# Side-chain replacements in a minibinder against a halobacterial Amphi-Trp protein

The target is an Amphi-Trp domain-containing protein from Halobacteria.

Target sequence: MISFEASDRLVAAAEEWGEARLEERDEAIETKVEQALLEVEHLVSGAHEVDFEVDGRTVHLEPTDALATFLERQATAKGLDESDVLALHVDLFARVFLDDEERPSNAPPT

Starting minibinder: SEEELEEFEERLGRRIREEMAAELYKLTGGKGPTVVDLIEVYDLMEEKYAKYKRVFFRVFKQLWREIAQ

Computed backbone of the complex, before any changes:
């Protein structure tokens, strides 16, 4: 089991999304974390049904063997903990996903 | 024209993709990249392509998904 804090970006995006849908904060964070894990699955084959729970903004996750190995390799390469690596992946998702939701594609470029 | 816009966005996307790959290579030496490397590439390039966010994010998502090598 690993645990990490959802980043400020993920929490803000979840709150914005959840307000539009009248959802509780924890449920909104859970939804965005699930979406982030689906994107991480593109990096780690076969690991798309990871059990996790959200408590406030803390995420508790039981990684599969494949996910744990992936996180450990990155953690070792950068001198981080596995939980830090996963938190960074989730934050990167929030950066990309938030902007994608705000900007429909029909605005012409300069 | 619509055709010229589409061609421009495709050319821009290829340029952004090549630049992302080059920056990522500088950070990793061609080895499997980490999320820290992806964040650094994002930070290096986001402002440069701020006027073309839609194309930038599309290409970045493609890079993210292809790194599962």
């Amino acid at each position: 089991m690993i645990s990490f804090e959802a980043s400020d970006r993920l929490v803000a995006a979840a709150e914005e999304w959840g307000e539009a849908r009248l959802e509780e904060r924890d449920e909104a964070i859970e939804t965005k974390v699930e979406q982030a894990l689906l994107e991480v699955e593109h990096l780690v084959s076969g690991a798309h049904e990871v059990d996790f729970e959200v408590d406030g903004r803390t995420v508790h996750l039981e990684p599969t063997d494949a996910l744990a190995t992936f996180l450990e390799r990155q953690a070792t390469a950068k001198g981080l903990d596995e939980s830090d690596v996963l938190a960074l992946h989730v934050d990167l998702f929030a950066r990309v996903f938030l902007d994608d939701e705000e900007r429909p594609s029909n605005a012409p470029p300069t | 024209s619509e055709e010229e816009l589409e061609e421009f966005e495709e050319r821009l996307g290829r340029r952004i993709r090549e630049e992302m790959a080059a920056e990522l290579y500088k950070l990793t030496g061609g080895k499997g990249p980490t999320v820290v490397d992806l964040i650094e590439v994002y930070d290096l390039m986001e402002e440069k392509y701020a006027k073309y966010k839609r194309v930038f994010f599309r290409v970045f998502k493609q890079l993210w998904r292809e790194i599962a090598q």

All structures and binding outcomes described here come from computation rather than experiment.

## Step 1: Y52H

The Y52H mutant should bind the target about as well as the starting design. Binder Y52 lies in a loop and only grazes target P109, while histidine makes no lasting contact, so there appears to be little to lose. The starting sequence remains the working design.

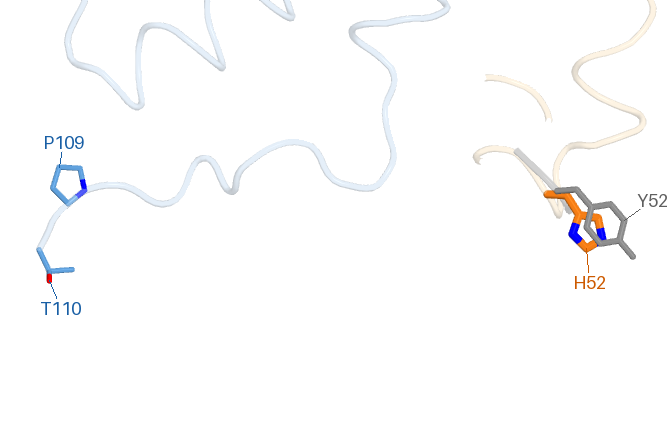
Y52H near target P109 and T110, with the old side chain in gray, the new one in orange and target residues in blue. These views use one predicted model apiece and draw its polar contacts as dashes; the text counts only contacts that most of the models share.

## Step 2: E9Y + W64F

Given E9Y + W64F, the binder is predicted to bind better. Position 9, in helix 1, stays out of steady contact. In helix 3, W64 rests against target L43, L92 and F93; the smaller phenylalanine keeps L43 and F93, leaves L92 and reaches V44, F70 and H89. The binder shifts, exchanging several helix 2 contacts as well. A better fit of phenylalanine in this largely hydrophobic patch is plausible, although neither replacement is tested alone. Both enter the working design.

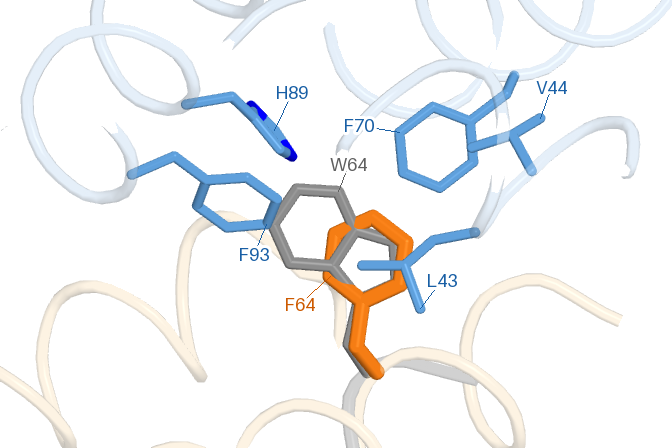
W64F among target L43, V44, F70, H89 and F93, with the old binder laid onto the new pose.

## Step 3: F60V

F60V makes predicted binding weaker. The helix 3 phenylalanine lies against target L92 and F93, whereas valine scarcely reaches L92. The binder moves, and its losses include the salt bridge from E46 to target R95. Valine is probably too short to fill the space, and F60 stays.

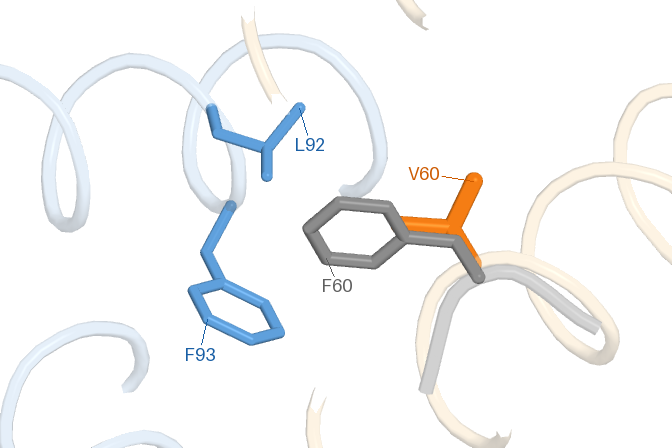
F60V beside target L92 and F93.

## Step 4: D37S + R65D

In the model, D37S + R65D renders the binder far less able to hold the target. Beforehand, D37 in helix 2 forms a salt bridge with target K78, and R65 in helix 3 leans on target L43. The variant cannot be placed reliably, so its contacts are unknown. Losing the bridge or bringing an acid near a hydrophobic surface could each contribute. Neither replacement is kept.

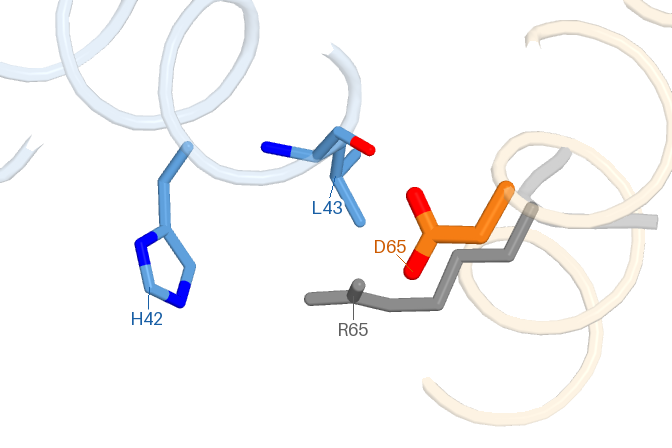
R65D near target H42 and L43, with the variant laid onto the earlier design's pose.

## Step 5: Y42W + A68S

For Y42W + A68S, the prediction is reduced binding. In helix 2, tryptophan extends the contact of position 42 from target L92 to R95 and V96. In helix 3, serine largely gives up alanine's contact with target F70. Binder V36, I39 and F60 also lose some packing. The bulky ring may disturb its neighbours, or serine may suit the aromatic surface poorly. The pair is discarded.

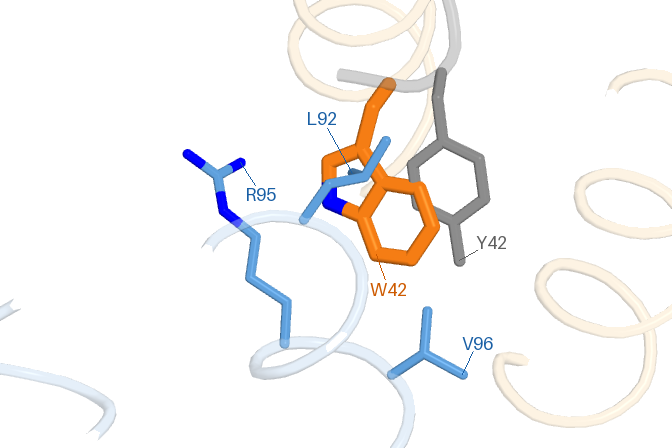
Y42W against target L92, R95 and V96.

## Step 6: D37E

When D37E is modelled, the complex is destabilized. The salt bridge to target K78 survives, and binder V35 gains contact with target Q74, but binder V36 and I39 lose target V85 and L92, respectively. The extra methylene may preserve the charge pair at the expense of nearby packing. D37 is retained.

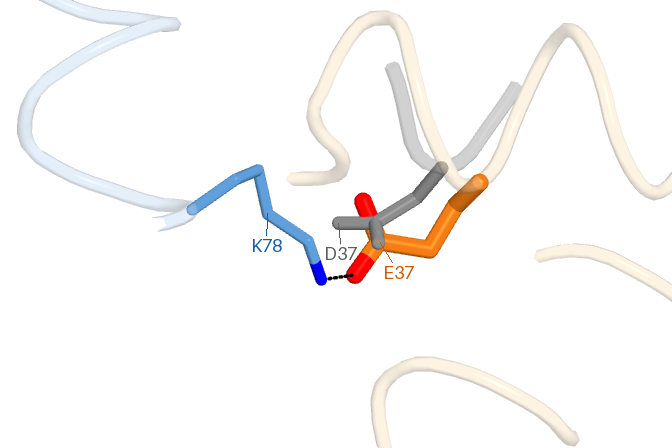
D37E beside target K78.

## Step 7: E46K

The E46K mutant is expected to bind far less avidly than the working design. E46, in helix 2, pairs with target R95 while lying near the like-charged D99. With lysine, no dependable binding arrangement emerges. Turning attraction to R95 into repulsion probably outweighs any relief near D99, and E46 stays.

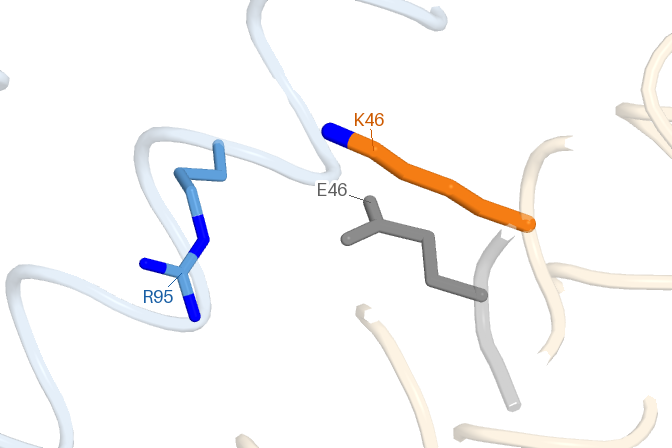
E46K near target R95.

## Step 8: F60I + K61R

If the binder receives F60I + K61R, it is predicted to bind worse. Position 60 trades target L92 and F93 for V96. Its helix 3 neighbour abandons target L43 and a salt bridge with E39, instead meeting F97 and pairing with D100. The binder shifts and sheds packing at V36, I39 and F57. Loss of the aromatic ring would agree with step 3, but the arginine's share is unknown. Both replacements are dropped.

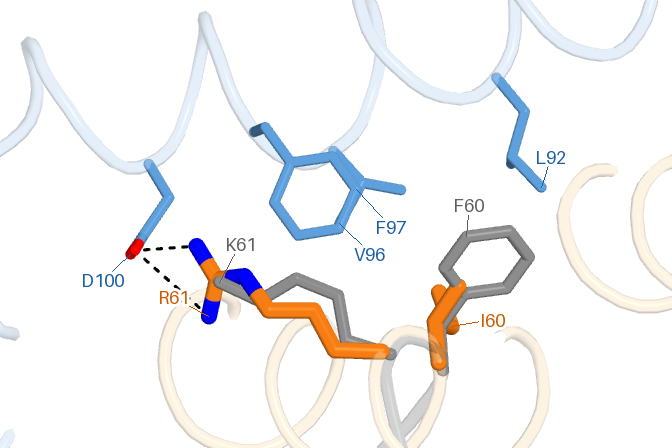
F60I + K61R with target L92, V96, F97 and D100, the old binder laid onto the new pose.

## Step 9: T34N + D43E

T34N + D43E makes little difference to predicted binding. In the loop before helix 2, asparagine keeps threonine's contacts with target Q74 and K78 and adds hydrogen bonds to Q74. In helix 2, glutamate keeps the salt bridge to target R95 and adds one to R9, but approaches the acidic D91. Repulsion and the cost of stripping water from polar groups may offset the gains. The working design is unchanged.

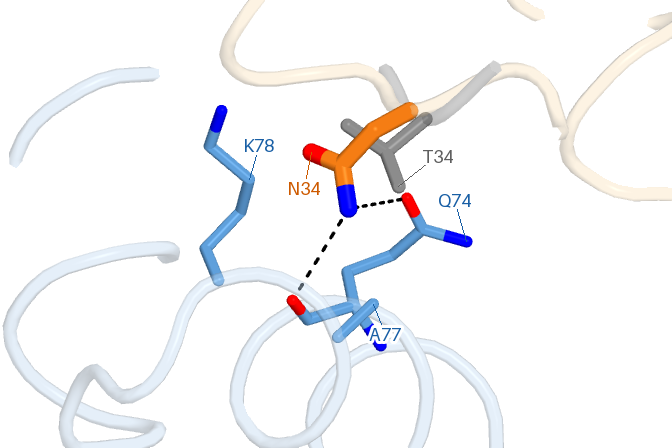
T34N beside target Q74, A77 and K78.

## Step 10: T34E + F60V

T34E + F60V leaves the binder with lower computed affinity. E34 gives up target K78 but forms a salt bridge with R73 and a hydrogen bond with Q74. V60 loses the packing against target L92 and F93 altogether. Since F60V is unfavourable alone, the new polar contacts probably fail to compensate for the missing ring. Neither replacement is carried forward.

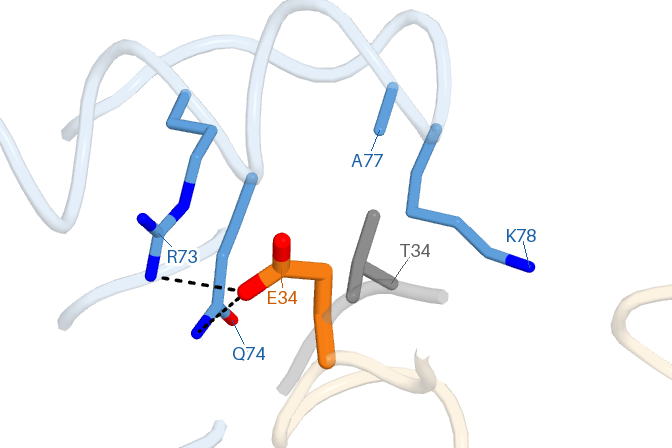
T34E with target R73, Q74, A77 and K78.

## Step 11: Y42Q + E46M

The predicted effect of Y42Q + E46M is to reduce binding. Glutamine exchanges tyrosine's packing against target L92 for a hydrogen bond to its backbone, and methionine touches target R95 without the former salt bridge. The binder repositions, with V36 leaving target K78 and V85. The lost ring, the lost charge or both could be responsible, and the pair is set aside.

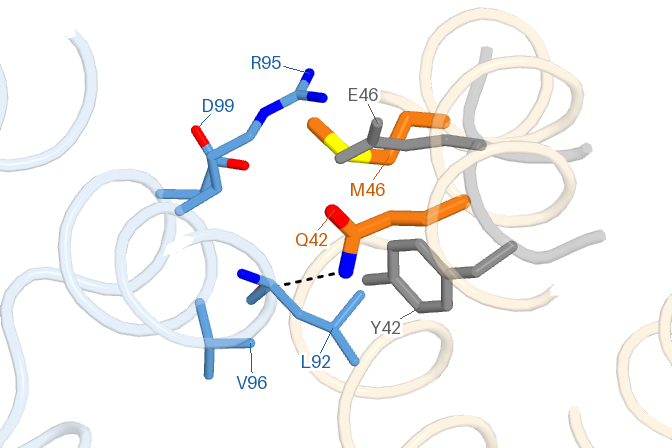
Y42Q + E46M near target L92, R95, V96 and D99.

## Step 12: V35T

With V35T, the modelled complex is greatly stabilized. At the start of helix 2, valine contacts target F70 and H89 and makes a backbone hydrogen bond to Q74. Threonine preserves all of this and adds side-chain hydrogen bonds to Q74 and H89. Binder V36 also gains target L80 and L88, although T34 loses Q74. Being nearly the same shape as valine, threonine seems to satisfy polar partners without sacrificing fit. V35T joins the working design.

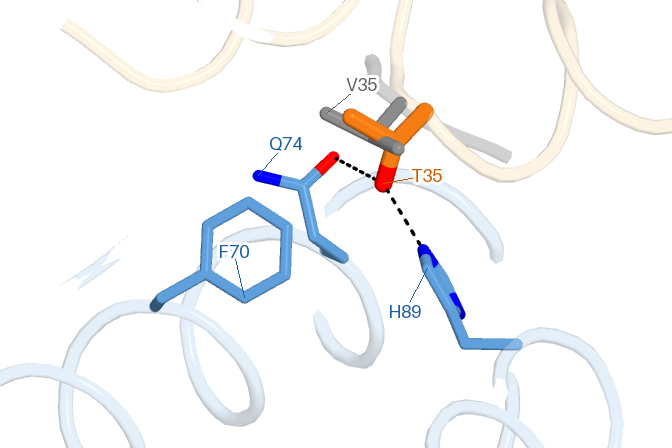
V35T among target F70, Q74 and H89.

## Step 13: F8I

The F8I mutant should bind much as the working design does. F8, in helix 1, lies against target P108 and P109, whereas isoleucine has no persistent partner. Binder T35 also loses its side-chain hydrogen bond to target Q74. Neither that bond nor the proline contacts appear essential. The replacement is not adopted.

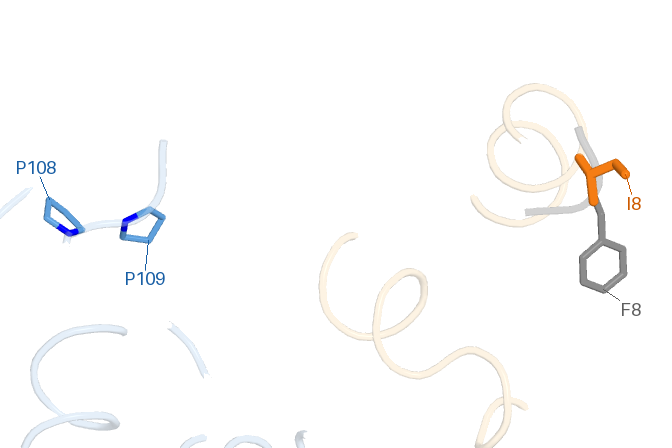
F8I near target P108 and P109.

## Step 14: T35V + F64H

Given T35V + F64H, the binder is expected to bind far worse. Position 35 loses its hydrogen bonds and exchanges target F70 for L88. H64 retains target L43, H89 and F93 and hydrogen bonds to H89, but loses V44 and F70. The binder shifts, stripping V36 of much of its packing. Reversing step 12 probably explains part of the decline, and a polar ring in a hydrophobic patch may add to it. T35 and F64 remain.

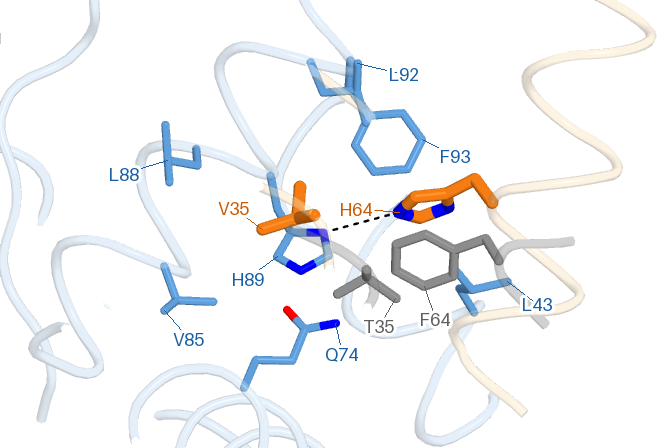
T35V + F64H with target L43, Q74, V85, L88, H89, L92 and F93.

## Step 15: R65Y

R65Y leaves predicted binding essentially unchanged. Arginine rests on target L43, which tyrosine only brushes. The positive charge thus seems dispensable, although this does not show whether the aspartate of step 4 would be tolerated alone. The working design keeps R65.

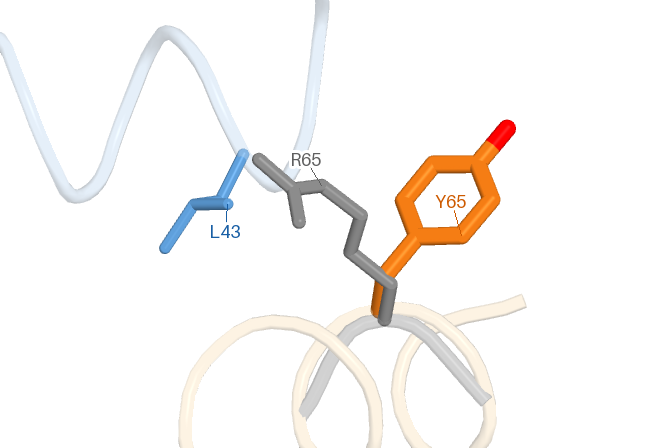
R65Y beside target L43.

## Step 16: Y42M

In the model, Y42M loosens the binder's hold on the target. Tyrosine now spans target L92 and V96, while methionine reaches only L92. Binder V36 and D37 also lose packing against target L88 and K78, respectively. The flexible chain probably covers this surface less well than the flat ring, and Y42 stays.

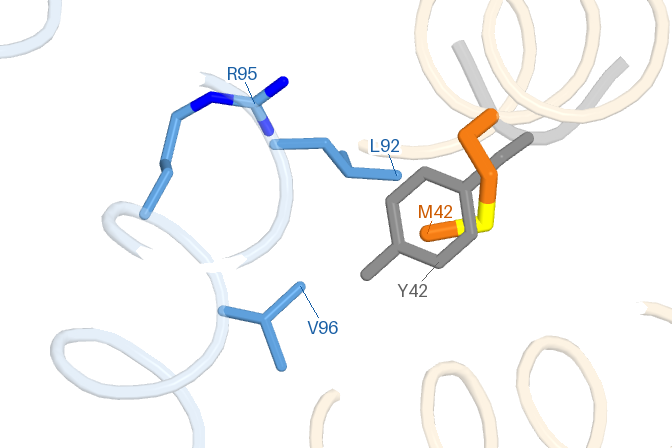
Y42M near target L92, R95 and V96.

## Step 17: K51R

For K51R, the prediction is no appreciable change in binding. Neither side chain at this loop position engages the target steadily, and the charge is conserved. Binder V36 loses contact with target L80, apparently at little cost. K51 is retained.

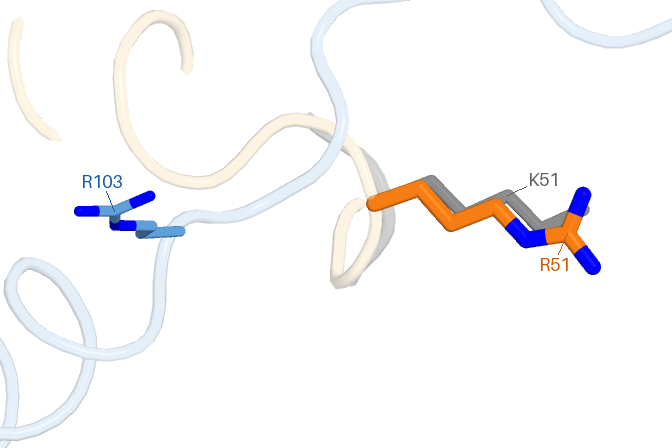
K51R with target R103.

## Step 18: D43E + Y52N

When D43E + Y52N is modelled, the complex is stabilized. The longer acid again adds a salt bridge with target R9 to that with R95, despite nearby D91, while N52 gives up tyrosine's contact with target P109. The extra bridge may help, but D43E brings no net gain alongside T34N in step 9, so the contacts do not settle which replacement matters. Both enter the working design.

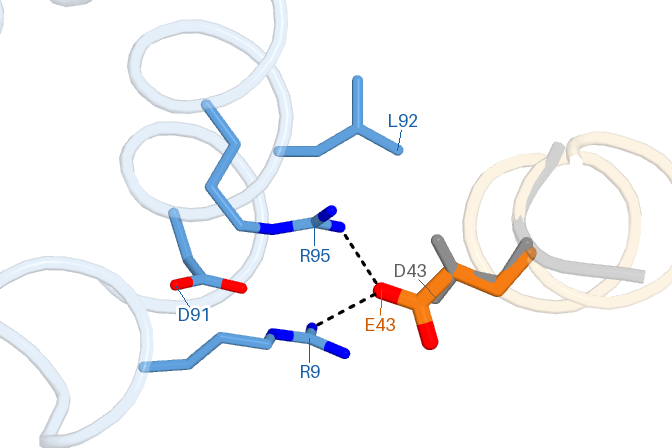
D43E among target R9, D91, L92 and R95.

## E9Y + V35T + D43E + Y52N + W64F

The best design overall carries these five replacements and is predicted to bind far better than the starting minibinder.

Final sequence: SEEELEEFYERLGRRIREEMAAELYKLTGGKGPTTVDLIEVYELMEEKYAKNKRVFFRVFKQLFREIAQ

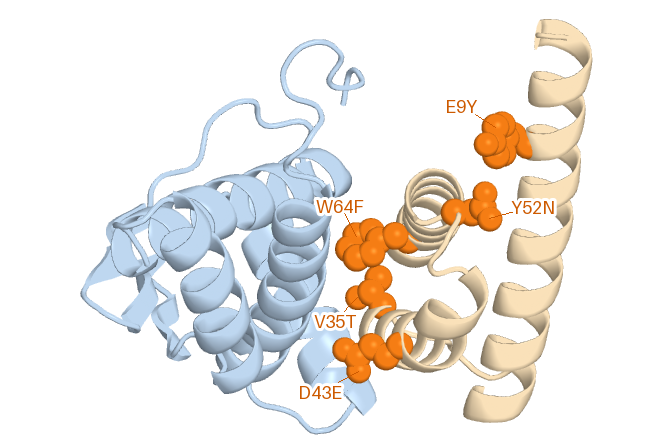
The whole final complex, with the target in pale blue, the binder in pale orange and side chains that differ from the start as orange spheres.

The predictions favour a binder whose helices 2 and 3 cover the target's hydrophobic surface with well-sized side chains. Phenylalanine suits binder position 64, against target L43, F70, H89 and F93, and position 60, against L92 and F93. Tyrosine suits position 42, over target L92 and V96. Binder V36, I39 and F57 complete this surface, although they are never varied.

Among polar residues, the clearest preference is for threonine at binder position 35, which combines packing with a hydrogen bond to target H89. Acids are favoured opposite the target's basic residues: the short aspartate at 37 for K78 and, less certainly, glutamate at 43 for R9 and R95. Glutamate at 46 is strongly preferred to lysine, even though its salt bridge is not among the final contacts.

The predictions argue against smaller aliphatic residues at binder positions 42 and 60, a longer acid at 37 and a positive charge at 46. Tryptophan at 42, histidine at 64, aspartate at 65 and serine at 37 or 68 are suspect only as members of unfavourable pairs. Positions 8, 51 and 52 appear tolerant. Added contacts alone guarantee nothing, and new polar interactions seem most useful where the surrounding packing is preserved.